# Mutations in an antibody Fv modelled against a sea cucumber SRCR protein

The target is an SRCR (scavenger receptor cysteine-rich) domain-containing protein from the sea cucumber Stichopus japonicus. The sequence used here may represent a single domain of it.

Target sequence: MTLRRGSNRGRVGGVRRLGGCRPILLTQHDILKVLLSTATLHPNIRLAGGDLHRKGRVEVLLDGEWGTICDDDWDYNDAFVFCRQLGFKDVDKVRRDAFFGEGTGQIFIDGIECDGTERSITDCPYTSNHNCIHSEDAGVVCTSGKRLD

Starting Fv: VH: DVQLQESGPSLVKPSQTLSLTCSVTGDSDFDGVVSWIRKFPGNRLEYMGYVKYKSRTHYNPSLKSRISITRDTSKNQYYLDLNSVTTEDTATYYCANQPLAYWGQGTLVTVSA VL: DIVLTQSPATLSVTPGNSVSLSCRASQSVPRLLHWYQQKSHESPRLLIKFASFSVSGIPSRFSGSGSGTDFTLSINSVETEDFGMYFCQQTYKRQLTFGGGTKLEIK

A model of the two together, with the target as the first chain:
Amino acid sequence: MTLRRGSNRGRVGGVRRLGGCRPILLTQHDILKVLLSTATLHPNIRLAGGDLHRKGRVEVLLDGEWGTICDDDWDYNDAFVFCRQLGFKDVDKVRRDAFFGEGTGQIFIDGIECDGTERSITDCPYTSNHNCIHSEDAGVVCTSGKRLD
Amino acid sequence: DVQLQESGPSLVKPSQTLSLTCSVTGDSDFDGVVSWIRKFPGNRLEYMGYVKYKSRTHYNPSLKSRISITRDTSKNQYYLDLNSVTTEDTATYYCANQPLAYWGQGTLVTVSA
Amino acid sequence: DIVLTQSPATLSVTPGNSVSLSCRASQSVPRLLHWYQQKSHESPRLLIKFASFSVSGIPSRFSGSGSGTDFTLSINSVETEDFGMYFCQQTYKRQLTFGGGTKLEIK
């Protein structure tokens, strides 16, 4: 399954074709899982460990693997960028201390300092050199409304 | 639904320390980031500073030598100390959450001999 | 310091008419500009964040626009409960500042 990163998905009110109008799903079971999740899929970010698609531990795909963000300096502006990147209007709650459970893999990002208007969480200044552990994984609860822009 | 409430003295003498408390209720999972803002006579607003996770602070440079913002997470209380006050510090003091969506009711503090 | 200049200082309007309030920054603050309302004897409330993003619970007649140095708060069809003070605030470069305010009053 391959998705292209680009600005055109948010403008698909006139819906651009995704790979010749075929879904990228391989099986009926996989298609059903995607449909039942109802979460907005973004290939480079996700929420995990929550009971709803709008909340969970913040995870990013970097260098071909999923990892987490350290909650050091994790604040409203950072969460706002993340929730909007996922297609939600706003942030309901900022979460710290692995509120949605500890992730696995690498902790990619520490000291993140978004202005709040970045289009992608990885466009914000951050450091990769940290001493964080997964009990410090960042999380968020996004609001239930979708962005219109 | 988070609620913030300022408390402390309404009258402080010049050269003393102004000490205020912000009590946060109504949200057991409040994220612990509180800002302090004051409104002078004449409707001018001044951002004073904030305290956030791991007790990190940011202060308005104009106040940096006199201000301290601290917290007690076990009580969900947030404290403002402003040292060496003058009559110019007479204002209504507010605490607010991030992103300043919920503000306390404000408390008027008069600095007068 | 980033100075925010709000104009006009006072704006008189008949309910039902639309108005625009201006906030000009002394240097660019990209879209890191927010709008607040404060009615007499009330706390400020956030109306618009990041220049144009809506805030839950705020009537849709409030909208914001602009970027860089020139920002506008628009109130379409002013209602009697809208009278009071309006402040802009910037959050760029950690030196958070407020504008001097615009008083919206009945004509």

The site centres on the target's helical residues Tyr76, Asn77, Phe80 and Arg84. It also takes in an acidic loop from Asp71 to Asp75, a strand and loop from Lys93 to Asp97, and a loop from Glu113 to Thr117, together with Asp90 and Glu136.

Binder residues are marked HC for the heavy chain or LC for the light chain, and residues without a prefix belong to the target. Numbering is sequential along each chain and follows no antibody scheme. All structures are computed, and each verdict on binding is a prediction from a modelled interface, not a measurement. Each round is compared with the parent, the best design up to that point.

## Round 1: HC Tyr53Lys and LC Phe50Asp

Combining HC Tyr53Lys with LC Phe50Asp is expected to hurt binding greatly, so the starting design remains the parent. In the parent, HC Tyr53 in CDR-H2 rests against Asp71, Arg96 and Asp97, while LC Phe50 in CDR-L2 covers Tyr76, Phe80, Gly116 and Thr117. The variant cannot be placed reliably on the target, leaving its contacts unknown. Trading aromatic rings for charged groups probably costs packing surface, but either mutation could be responsible.

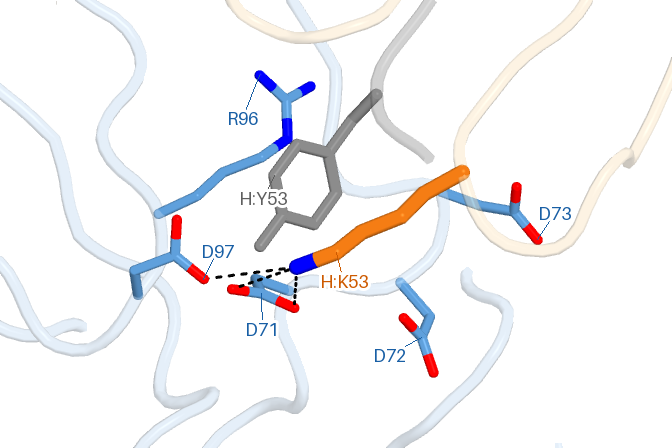
HC Tyr53Lys near target Asp71, Arg96 and Asp97, with the old side chain in gray, the new one in orange and target residues in blue. Only one of the repeated predictions is pictured each time, with dashes for its possible hydrogen bonds; the text goes by what most predictions agree on, which may be fewer bonds.

## Round 2: HC Gln98Glu and HC Pro99His

The CDR-H3 mutations HC Gln98Glu and HC Pro99His are expected to help, and both are carried forward. Each original residue lies against Tyr76, as does each replacement. HC Glu98 also forms a hydrogen bond to the Tyr76 backbone and contacts Asp75, despite their shared negative charge.

Elsewhere, HC Asp29 gains contact with target Phe99 and HC Asp31 comes near the like-charged Asp97, while salt bridges to Lys93, Arg95 and Asp73 are lost from HC Asp27, HC Asp29 and HC Lys52, respectively. A better fit around Tyr76 may outweigh these costs, although the two mutations are not tested separately.

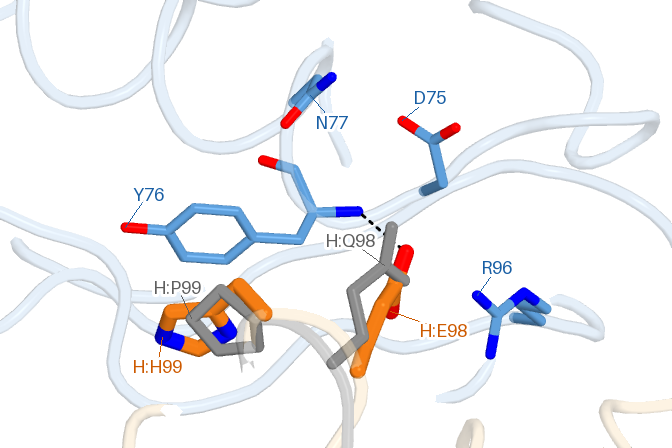
HC Gln98Glu and HC Pro99His with target Asp75, Tyr76, Asn77 and Arg96.

## Round 3: LC Leu32Asp and LC Phe53Leu

Together, LC Leu32Asp and LC Phe53Leu are expected to hurt severely, and neither is kept. The parent sets LC Leu32 of CDR-L1 against Asp115, and LC Phe53 of CDR-L2 against Phe80 and Arg84. No dependable binding arrangement emerges for the variant. An aspartate beside Asp115 could be repelled, and leucine lacks the flat ring that suits aromatic and arginine neighbours, so both changes are plausible causes.

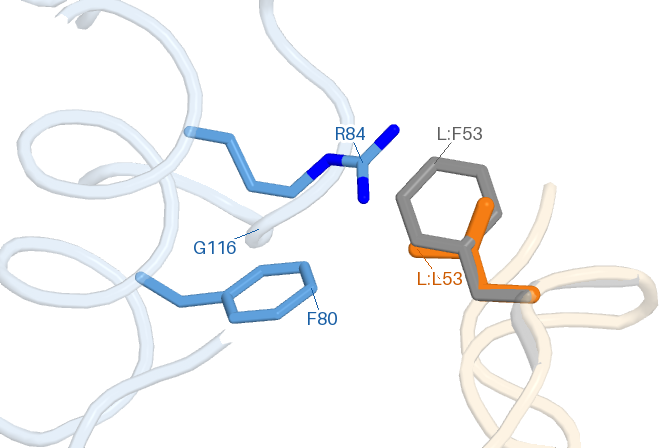
LC Phe53Leu near target Phe80, Arg84 and Gly116, with the variant superimposed on the parent's pose.

## Round 4: LC Arg94His

LC Arg94His is expected to make little difference, and the parent stands. The arginine, in CDR-L3, has no consistent target contact, and the histidine only grazes Asp75 and Glu113. Other contacts rearrange, with HC Asp27 switching its salt bridge from Arg95 to Lys93 and HC Tyr53 reaching Asp71. The neutral result is consistent with a position at the rim of the interface.

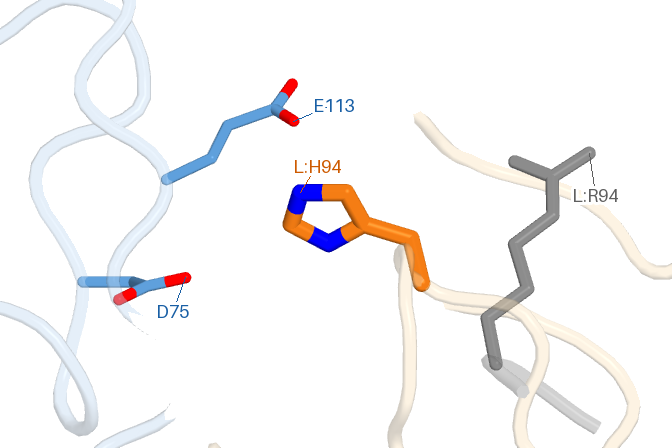
LC Arg94His beside target Asp75 and Glu113.

## Round 5: LC Phe53Lys

On its own, LC Phe53Lys is expected to hurt binding greatly, and it is discarded. The phenylalanine's packing against Phe80 and Arg84 disappears, and the lysine brings a positive charge close to Arg84. A phenyl ring can interact favourably with both another ring and an arginine, so lost packing and added repulsion probably act together. Because the mutation is isolated, it shows directly that the prediction is sensitive to this position.

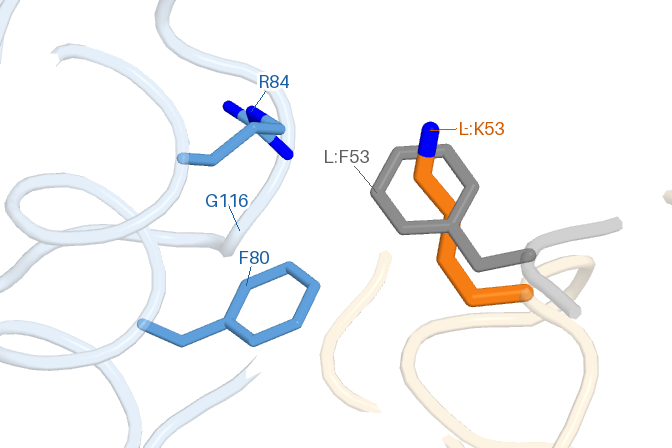
LC Phe53Lys with target Phe80, Arg84 and Gly116.

## Round 6: HC Asp29Phe, HC Gly32Ala, HC Tyr53Val and LC Phe50Val

The set of HC Asp29Phe, HC Gly32Ala, HC Tyr53Val and LC Phe50Val is expected to hurt badly, leaving the parent unchanged. In the parent's CDR-H1, HC Asp29 hydrogen-bonds through its backbone to Arg95 and contacts target Phe99, while HC Gly32 brushes Arg96. HC Tyr53 bonds to the Asp73 backbone and leans on Arg96. LC Phe50 fits among Tyr76, Asn77, Phe80, Gly116 and Thr117.

The variant's position on the target is uncertain. Valine is probably too small to cover the surface under LC Phe50, but its effect cannot be separated from those of the other mutations.

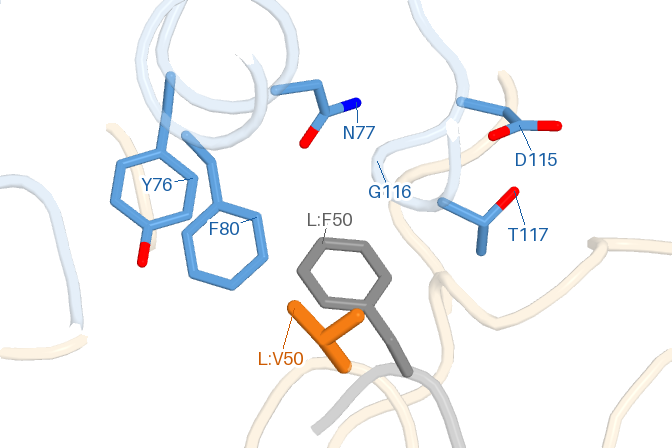
LC Phe50Val among target Tyr76, Asn77, Phe80, Gly116 and Thr117.

## Round 7: HC Asp31Arg, HC Tyr53Met, LC Arg31Lys and LC Phe53His

Introducing HC Asp31Arg, HC Tyr53Met, LC Arg31Lys and LC Phe53His is expected to hurt severely, and all are dropped. In the parent, the backbone of HC Asp31 bonds to Arg96, while its charge sits near Asp97. HC Tyr53 engages Asp73 and Arg96, LC Arg31 lies against Thr117, and LC Phe53 covers Phe80 and Arg84.

The variant yields no trustworthy complex to inspect. The arginine might relieve repulsion from Asp97 only to meet Arg96, and the more polar histidine may replace LC Phe53 poorly, but the cause remains unresolved.

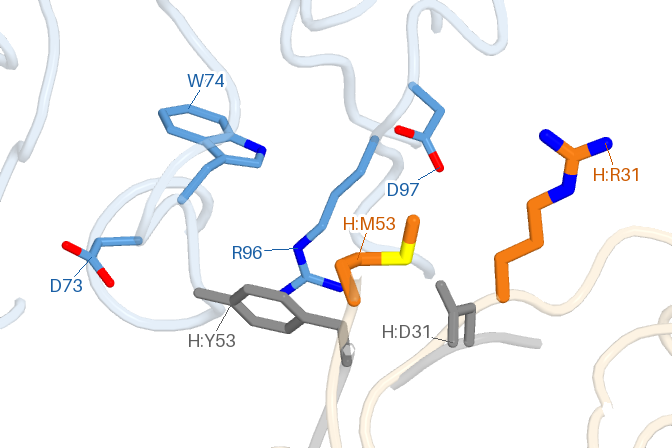
HC Tyr53Met and HC Asp31Arg near target Asp73, Trp74, Arg96 and Asp97.

## Round 8: HC Lys52Arg, HC Tyr53Ile, LC Thr91Tyr and LC Arg94His

As a group, HC Lys52Arg, HC Tyr53Ile, LC Thr91Tyr and LC Arg94His are expected to help, and this variant becomes the parent. The Fv shifts on the target. Whereas HC Lys52 has no stable partner, HC Arg52 lies against Arg96 despite their like charges, as the flat ends of arginines sometimes do. HC Ile53 contacts Asp97 in place of the tyrosine's contacts with Asp73 and Arg96, and neighbouring HC Lys54 gains a salt bridge to Asp97.

In CDR-L3, where neither replaced residue has a lasting contact, LC Tyr91 lightly meets Asp75 and Asn77, and LC His94 hydrogen-bonds to Glu113. No single mutation can take the credit. LC Arg94His is neutral alone in round 4, so any benefit from it presumably depends on the others.

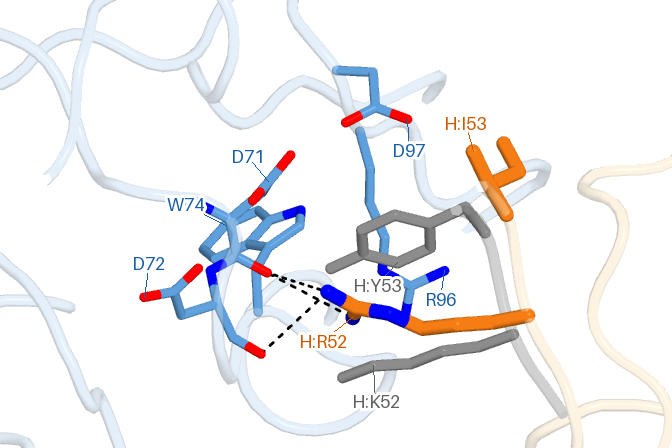
HC Tyr53Ile and HC Lys52Arg near target Asp71, Asp72, Arg96 and Asp97, with the earlier binder superimposed on the variant's pose.

## Round 9: LC Leu32Asn

The single mutation LC Leu32Asn is expected to help and is retained. Leucine simply rests against Asp115, whereas asparagine forms a hydrogen bond to its backbone. A neutral amide of similar size probably suits this polar loop, offering a bond without the negative charge of the aspartate tried in round 3. The gain may not be wholly local, since HC Arg56 also acquires salt bridges to Asp71 and Glu136, and LC Phe50 exchanges contact with Asp115 for Thr117.

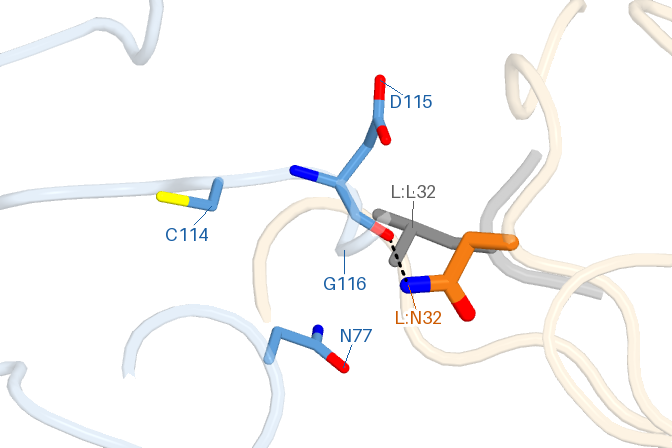
LC Leu32Asn with target Asn77, Cys114, Asp115 and Gly116.

## Round 10: HC Asp31Tyr, LC Asn32His, LC Phe50Leu and LC Tyr91Thr

Made together, HC Asp31Tyr, LC Asn32His, LC Phe50Leu and LC Tyr91Thr are expected to hurt greatly, so the parent is kept. HC Tyr31 makes a backbone hydrogen bond to Arg96, which the aspartate only skims. LC His32 replaces the bond to the Asp115 backbone with one to its side chain and also contacts Thr117.

Against this, LC Leu50 retains only Phe80 from the broad patch under the phenylalanine. LC Thr91 loses the backbone hydrogen bond that LC Tyr91 makes to Asn77 in the parent, and CDR-H2 loses salt bridges to Asp71, Asp97 and Glu136. These losses plausibly dominate, though their individual shares are unknown.

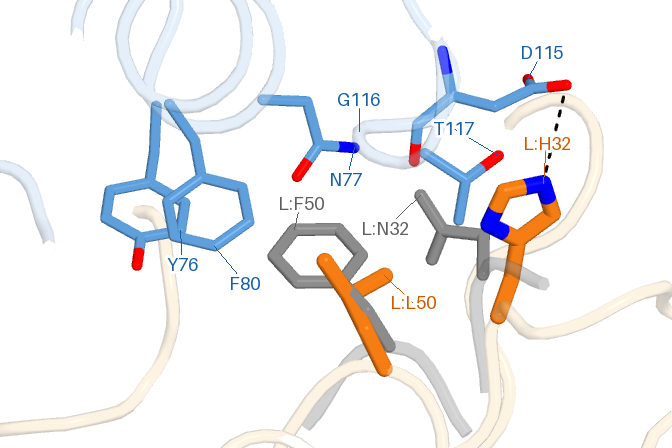
LC Phe50Leu and LC Asn32His near target Tyr76, Phe80, Asp115 and Thr117.

## Round 11: HC Glu98Ala and LC Lys93His

Pairing HC Glu98Ala with LC Lys93His is expected to hurt badly, and neither is adopted. In this parent, HC Glu98 both bonds to the Tyr76 backbone and forms a salt bridge with Arg96, and alanine does neither. LC Lys93 in CDR-L3 has only a glancing contact with Glu113, which histidine loses. CDR-H2 also rearranges, with HC Arg52 giving up its packing against Arg96 and pairing with Asp73. Removing the glutamate is the likelier cause, although it is not tested alone.

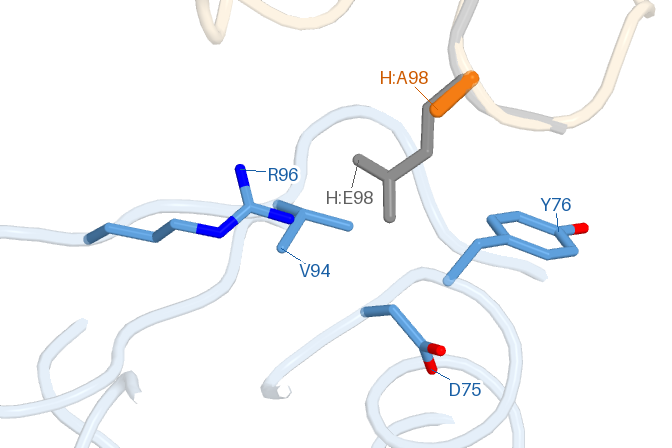
HC Glu98Ala with target Asp75, Tyr76, Val94 and Arg96.

## Round 12: HC Arg52Lys

The reversion HC Arg52Lys is expected neither to help nor to hurt, and arginine stays. Lysine keeps the contact with the like-charged Arg96 but lacks the arginine's hydrogen bonds to the backbone of Asp71 and Asp72. Those bonds appear to add little net benefit, which suggests that the arginine is not needed to maintain the gain from round 8.

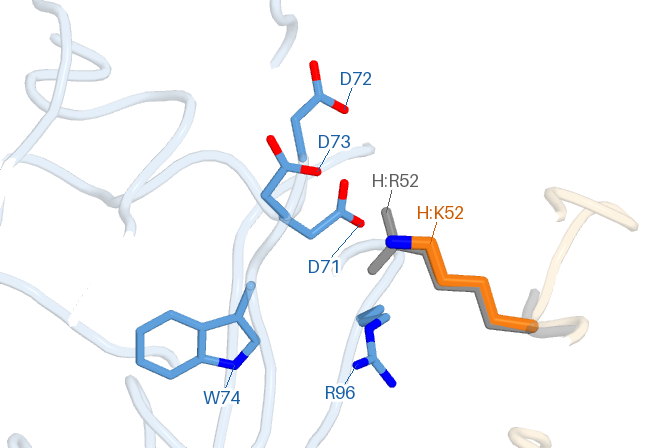
HC Arg52Lys beside target Asp71, Asp72 and Arg96.

## Round 13: LC Pro30Ile

In CDR-L1, LC Pro30Ile is expected to hurt, so proline remains. Both side chains sit against Asp115, and the contacts do not explain the difference. One possibility is that proline's restricted backbone helps hold the loop in shape.

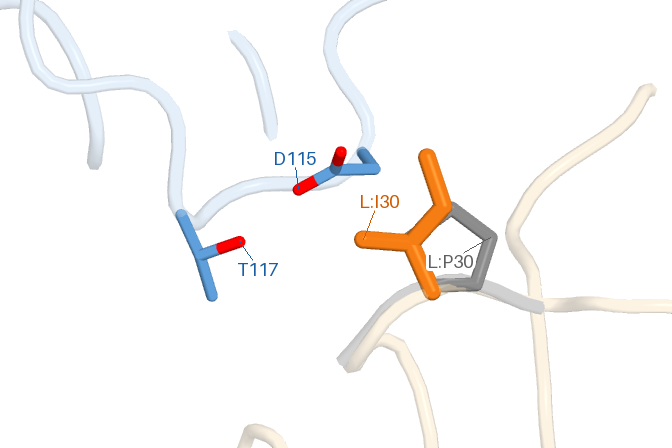
LC Pro30Ile near target Asp115 and Thr117.

## Round 14: HC Arg56Lys

Little change in binding is expected from HC Arg56Lys, and the parent is retained. The CDR-H2 arginine forms salt bridges with Asp71, Asp72 and Glu136, while lysine pairs only with Asp72. A positive charge near this acidic cluster may matter more than the exact pairings, although no uncharged residue is tried here.

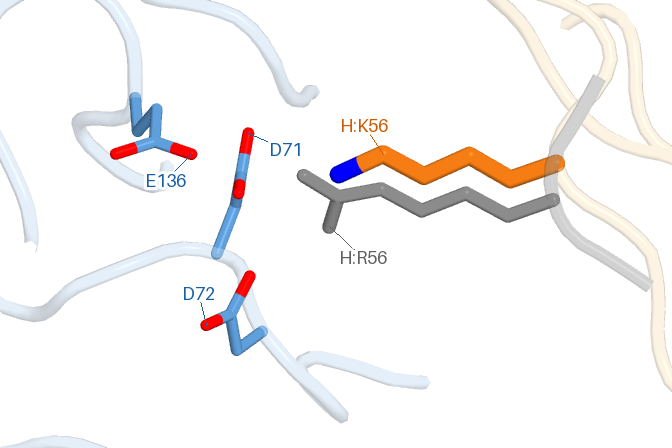
HC Arg56Lys with target Asp71, Asp72 and Glu136.

## Round 15: HC Asp27Glu, HC Arg52Lys, HC Glu98Asp and LC Phe50Gly

The combination of HC Asp27Glu, HC Arg52Lys, HC Glu98Asp and LC Phe50Gly is expected to hurt severely and is not taken up. The parent uses HC Asp27 to pair with Lys93, HC Arg52 to meet the acidic loop and Arg96, HC Glu98 to link Tyr76 and Arg96, and LC Phe50 to span the helix and the Gly116 loop. The variant has no reliably modelled binding mode.

HC Arg52Lys is neutral alone, which points toward the other changes. Glycine removes the whole side chain of LC Phe50, and aspartate may be too short to reach the partners of HC Glu98, but neither effect is isolated.

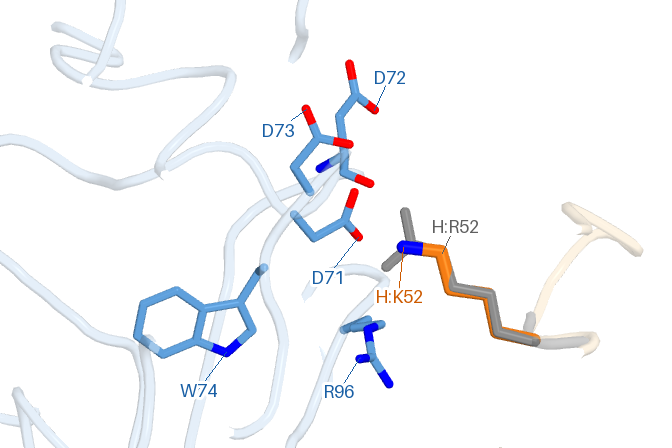
HC Arg52Lys near target Asp71, Asp72 and Arg96, with the variant superimposed on the parent's pose.

## The final design

The best design is the one from round 9, whose predicted binding is far better than that of the starting Fv and whose interface is modelled with confidence. It carries HC Lys52Arg, HC Tyr53Ile, HC Gln98Glu, HC Pro99His, LC Leu32Asn, LC Thr91Tyr and LC Arg94His.

Final Fv: VH: DVQLQESGPSLVKPSQTLSLTCSVTGDSDFDGVVSWIRKFPGNRLEYMGYVRIKSRTHYNPSLKSRISITRDTSKNQYYLDLNSVTTEDTATYYCANEHLAYWGQGTLVTVSA VL: DIVLTQSPATLSVTPGNSVSLSCRASQSVPRNLHWYQQKSHESPRLLIKFASFSVSGIPSRFSGSGSGTDFTLSINSVETEDFGMYFCQQYYKHQLTFGGGTKLEIK

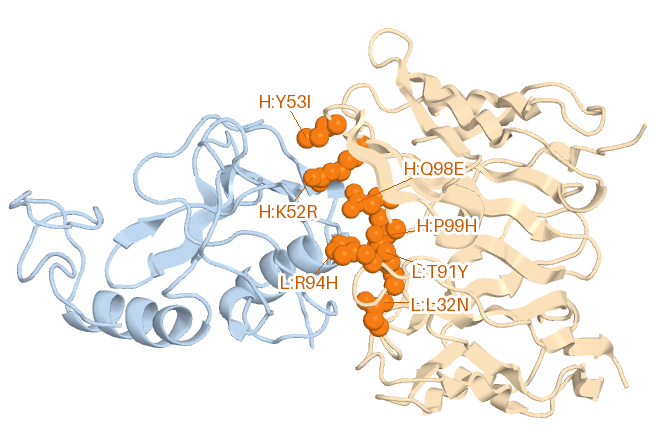
The whole final complex, with the target in pale blue, the binder in pale orange and side chains that differ from the start as orange spheres.

## What this target wants from a binder

The predictions favour aromatic rings over the target's helix, with LC Phe50 reaching from Tyr76 and Phe80 to Gly116 and Thr117, and LC Phe53 against Phe80 and Arg84. Every variant that replaces either ring fares far worse, although only LC Phe53 is tested alone. The framework residue LC Lys49, which is never varied, adds contacts with Tyr76, Phe80 and Asp90.

Around this core, they favour polar side chains that reach the target's backbone. HC Glu98 bonds to Tyr76 and pairs with Arg96, with HC His99 packed alongside, while LC Asn32 offers a neutral amide to Asp115. Proline is preferred to isoleucine at LC position 30. Complementary charges complete the modelled interface, with HC Asp27 facing Lys93, HC Lys54 facing Asp97 and HC Arg56 facing the acidic cluster. Lysine and arginine serve about equally at HC positions 52 and 56.

The predictions argue most directly against replacing the ring beside Arg84 with a positive charge. Less directly, from combined mutations, they argue against shrinking LC Phe50, shortening HC Glu98 or placing an acid next to Asp115.